User: The target is regulatory protein GemA from Hyphomicrobiales.

Target sequence: MVRKSKKQRNAEQRIRQQKNRDMARECKRPTRDDIARTLLWQMIVTAEGRANREAFLAKLRDEVVVQLVRQGFDRKESKAVFEAIASKYRADQPPFRIKRHLHNTVPANTVNQ

Starting minibinder: NREERNERRLEAMRKEAEEKMKALKEKIKEKKEKGEGEDEEELDELEEQVEQAQELFDVLMDQYDSGEMDVEDAIQLVSLFLFRLDFILSLLQ

All structures and outcomes here are a structural model's predictions, plausible but not verified by measurement.

What happens with binder changes E45S in helix 2 and F87Y in helix 3?

Advisor: The pair is predicted to boost binding and becomes the reference. S45 hydrogen-bonds to target R50, replacing a salt bridge. Y87 keeps the ring against target T46, A47 and F56, and its hydroxyl allows a hydrogen bond to the target's A51 backbone. Either change could be responsible.

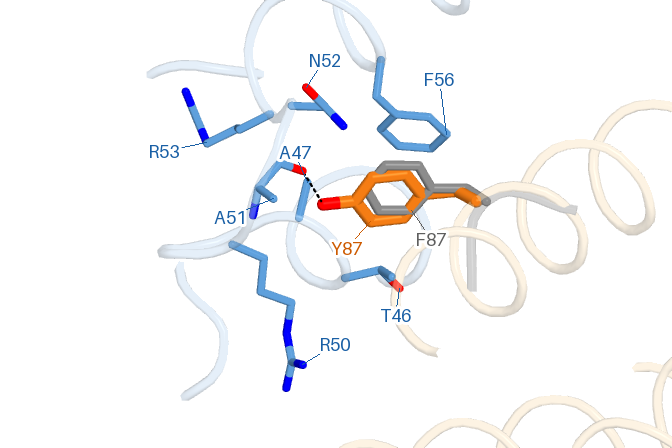
Binder F87Y is shown with the old side chain gray, the new one orange, and target residues including A51 and F56 blue. Only one of the repeated predictions is pictured each time, with dashes for its possible hydrogen bonds; only those that persist from model to model count as bonds in the text.

User: What about Q63N in helix 2 with Y87F?

Advisor: This variant badly underperforms in silico. In the reference, binder Q63 and Y87 hydrogen-bond to the target backbone at P30 and A51, respectively. Asparagine is shorter and phenylalanine lacks the hydroxyl, but the variant cannot be placed reliably, so its contacts are unknown.

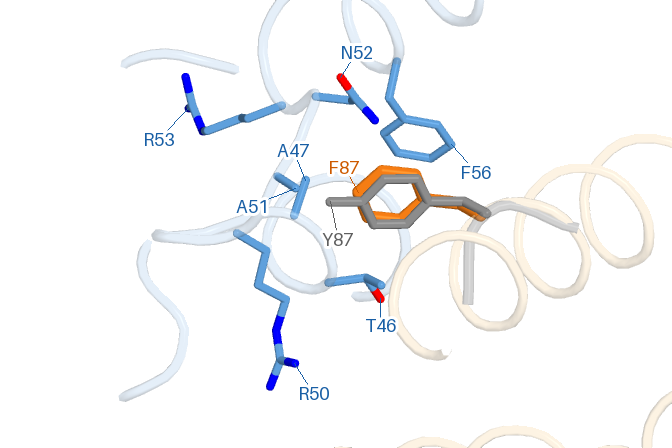
Binder Y87F is overlaid on the reference pose near target A51 and F56.

User: And L56G with Y87P?

Advisor: They are expected to reduce affinity sharply, and no dependable complex emerges. The binder gives up a leucine lying against target I35, T38 and L39, along with the tyrosine ring. Glycine and proline may also destabilize their helices.

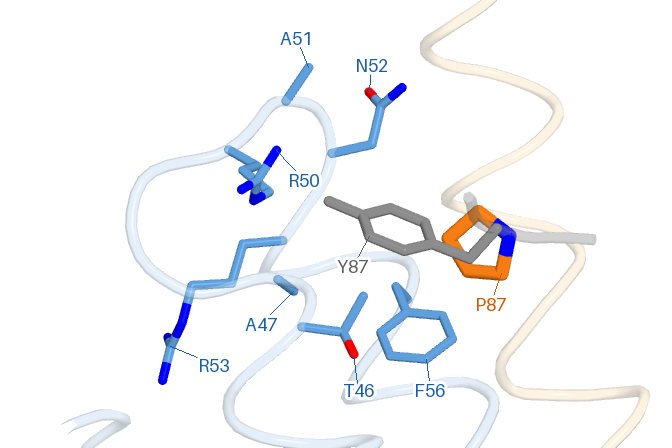
Binder Y87P is overlaid on the reference pose near target T46 and F56.

User: How do Q49E in helix 2 and R84L in helix 3 fare?

Advisor: Together they outperform the reference in silico, and both carry forward. E49 retains a hydrogen bond to target T46 and adds a backbone-mediated one with Q42. L84 trades arginine's hydrogen bonds for nonpolar contact with target Q42, M43 and T46. That patch may suit a hydrophobic side chain, though the pairing prevents separate credit.

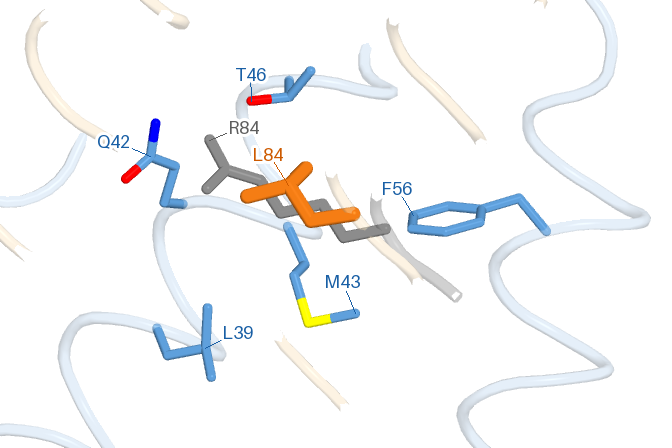
Binder R84L appears beside target Q42, M43 and T46.

User: What does Q76M in helix 3 do?

Advisor: Predicted binding is essentially unchanged, so Q76 stays. The glutamine only grazes target Q67, and methionine finds no lasting partner.

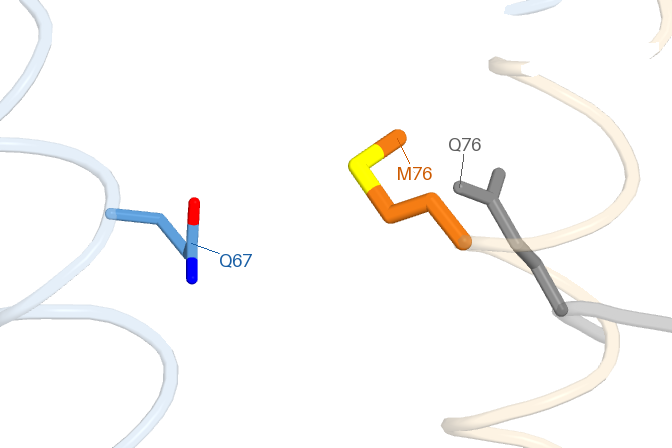
Binder Q76M is shown with target Q67.

User: What about S45Q and L56S, both in helix 2?

Advisor: This combination is predicted to diminish binding. Q45 loses serine's hydrogen bond to target R50. S56 hydrogen-bonds to target Q42 but gives up leucine's packing against T38 and L39, while binder E49 loses its bond with Q42. The new polar contact apparently cannot offset these losses.

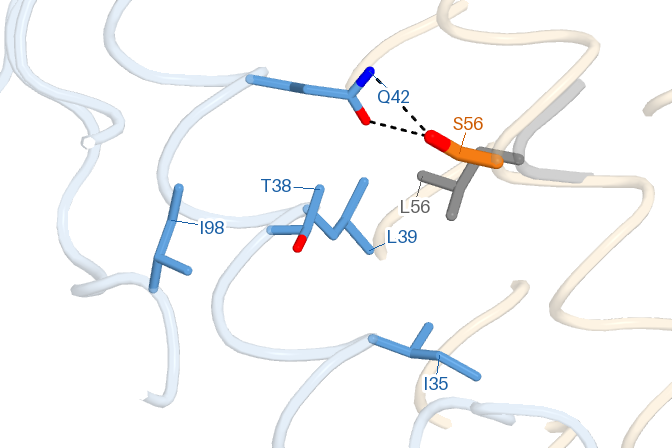
Binder L56S appears near target T38, L39 and Q42.

User: And S45A with Y87F?

Advisor: Affinity is expected to fall steeply, with no trustworthy placement of the binder. Each change removes a hydroxyl, suggesting that the hydrogen bond to target R50, the one to A51, or both help anchor the reference.

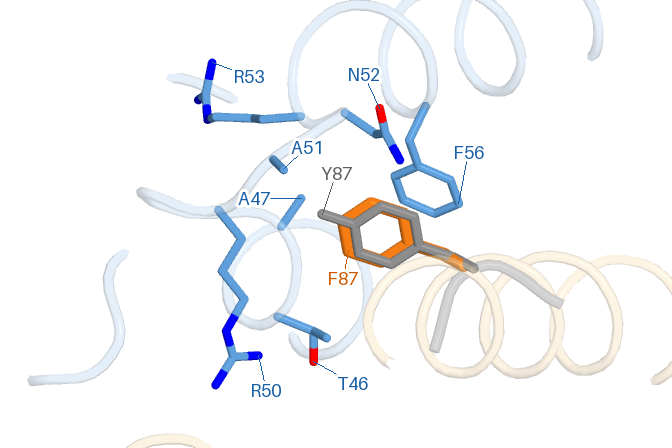
Binder Y87F is shown with target R50, A51 and F56.

User: How about M69Y in the loop with L84K?

Advisor: The variant underperforms by a wide margin in silico. Y69 loses methionine's contact with target R32. K84 hydrogen-bonds to target T46, but leucine's packing disappears, as do binder E49's contacts with target Q42 and T46. Lysine may fit this patch poorly, although the loop change could also contribute.

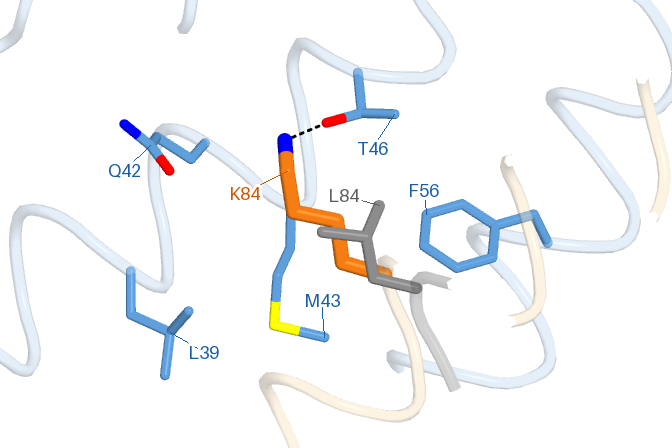
Binder L84K appears beside target Q42, M43 and T46.

User: What does L84I do alone?

Advisor: It is predicted to diminish binding greatly. Isoleucine still meets target Q42 and M43 but no longer rests against T46. It is as large as leucine and similarly hydrophobic, so shape probably matters: branching next to the backbone seems to fit less well.

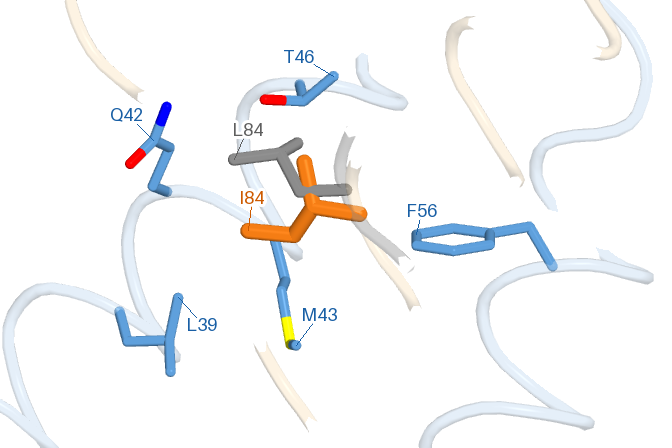
Binder L84I is shown with target L39, Q42, M43 and T46.

User: And L84V?

Advisor: Valine is expected to reduce affinity severely, so L84 remains. There is no reliable bound arrangement to inspect. Valine branches like isoleucine and is shorter, so it plausibly cannot span target Q42, M43 and T46 as leucine does.

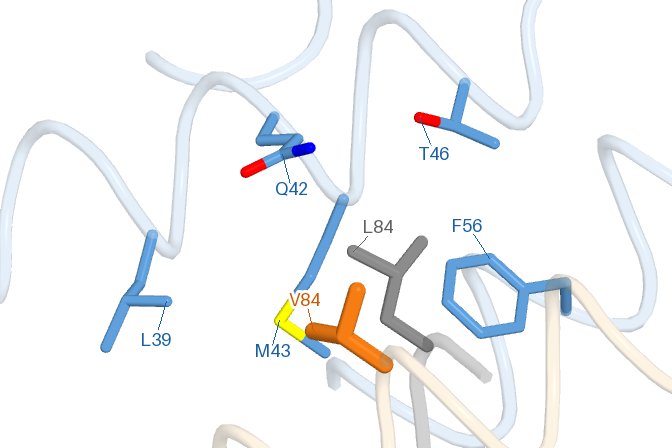
Binder L84V appears with target Q42, M43 and T46.

User: What happens with E49Q and V59Q in helix 2?

Advisor: They perform about level with the reference in silico and are not kept. Q49 reproduces glutamate's contacts with target Q42 and T46, suggesting that these need no charge. Q59 only brushes target P30 and I35, where valine sits closely, with little apparent net cost.

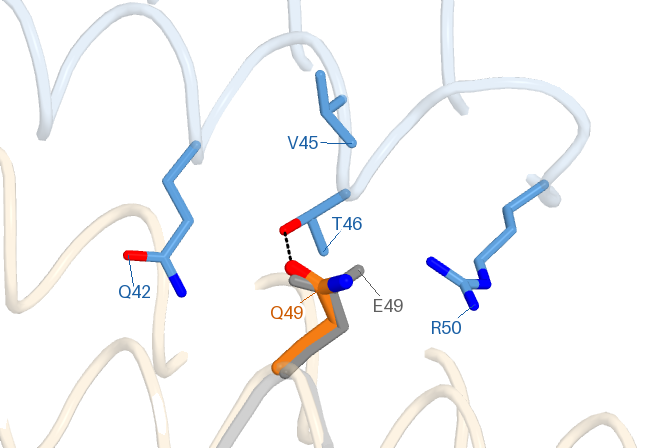
Binder E49Q is shown near target Q42, T46 and R50.

User: What about Q63N by itself?

Advisor: It is expected to enhance affinity and joins the reference. Like glutamine, N63 hydrogen-bonds to the target's P30 backbone and lies against I35, while binder E68 loses its salt bridge to target R29. These contacts do not explain the gain. The result does point to Y87F as the likely problem in their earlier pairing, though the reference has since changed.

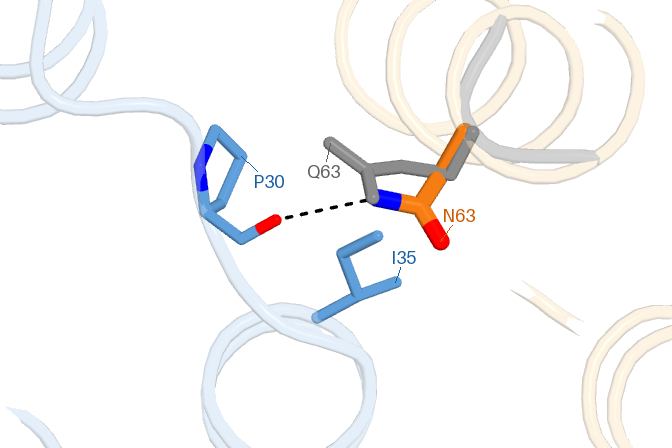
Binder Q63N appears by target P30 and I35, with the old binder overlaid on the new pose.

User: How do Q52Y in helix 2 and L80H in helix 3 fare?

Advisor: Predicted binding hardly moves, and neither is retained. The original residues only skim the target, whereas Y52 lies against target T38, W41 and Q42, and H80 against target M43 and L60. The binder also shifts, so the added contact may be offset by its altered fit.

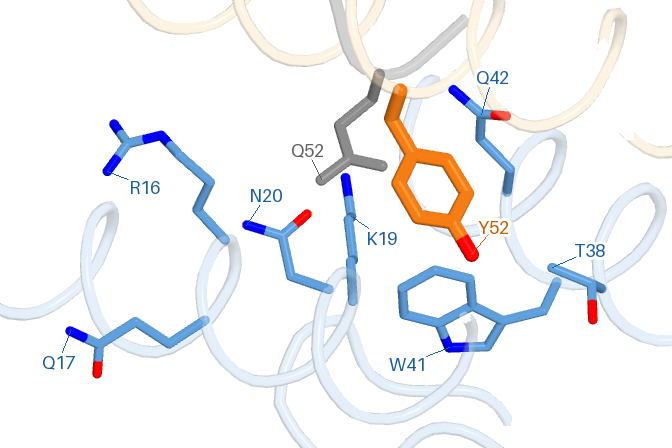
Binder Q52Y is shown with target T38, W41 and Q42.

User: And L56T?

Advisor: Expected affinity is about the same, so L56 stays. Threonine exchanges packing against target T38 and L39 for a hydrogen bond to Q42. Binder F81 picks up target L39, and binder Q52 gains a backbone-mediated bond with Q42, which may compensate.

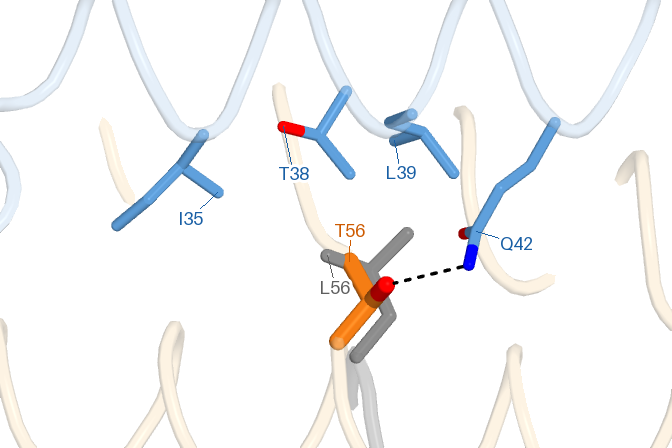
Binder L56T appears beside target T38, L39 and Q42.

User: What about L60I in helix 2 with F83M in helix 3?

Advisor: This variant outperforms in silico and becomes the reference. I60 still touches target I35, and M83 occupies phenylalanine's site among target M43, F56, K59 and L60. The binder shifts, and its L80 gains contact with target M43. Flexible methionine may settle better into this largely nonpolar patch, but its effect cannot be separated from that of I60.

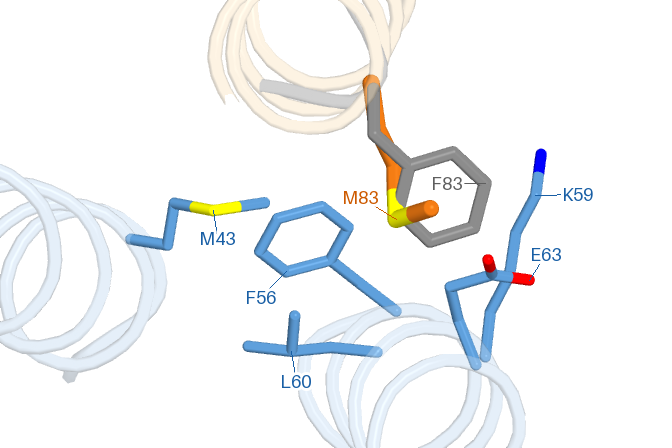
Binder F83M is shown among target M43, F56, K59 and L60.

User: What does D44N in helix 2 do?

Advisor: It is neutral in silico and is not adopted. Neither side chain engages the target consistently, which probably explains why removing the charge matters little.

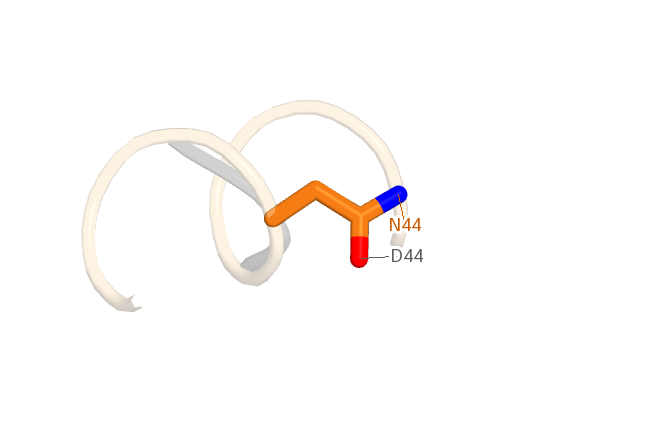
Binder D44N is shown with no target residue close enough to draw.

User: Which design is best overall, and what does this target want from a binder?

Advisor: The best carries E45S, Q49E, L60I, Q63N, F83M, R84L and F87Y, and far outperforms the starting design in silico.

Its sequence is: NREERNERRLEAMRKEAEEKMKALKEKIKEKKEKGEGEDEEELDSLEEEVEQAQELFDVIMDNYDSGEMDVEDAIQLVSLFLMLLDYILSLLQ

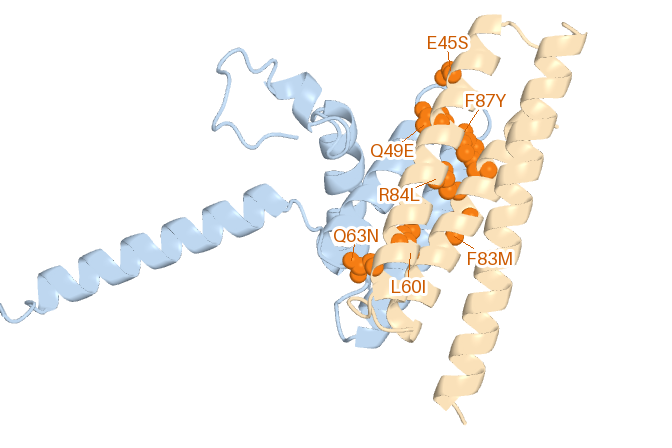
The whole final complex shows the target in pale blue, the binder in pale orange, and side chains that differ from the start as orange spheres.

The predictions favor a closely fitted hydrophobic center on binder helix 3. That means leucine at 84 against target Q42, M43 and T46, and tyrosine at 87, with its ring against target F56 and its hydroxyl near the A51 backbone. Methionine at 83, facing target M43 and F56, is favored together with isoleucine at 60, facing target I35.

Around this center, they favor polar side chains on helix 2: serine at 45 for target R50, glutamate or glutamine at 49 for target T46, and asparagine at 63 for the target's P30 backbone. Binder positions 44, 52, 59, 76 and 80 appear more tolerant, and 56 accepts leucine or threonine.

The clearest changes to avoid are isoleucine and valine at 84. Variants that lose Y87, put glycine or serine at 56, or combine K84 with Y69 are also predicted to diminish binding, though that evidence comes from paired changes. Throughout, modelled affinity seems to depend more on side-chain shape and well-placed hydrogen bonds than on simply adding contact.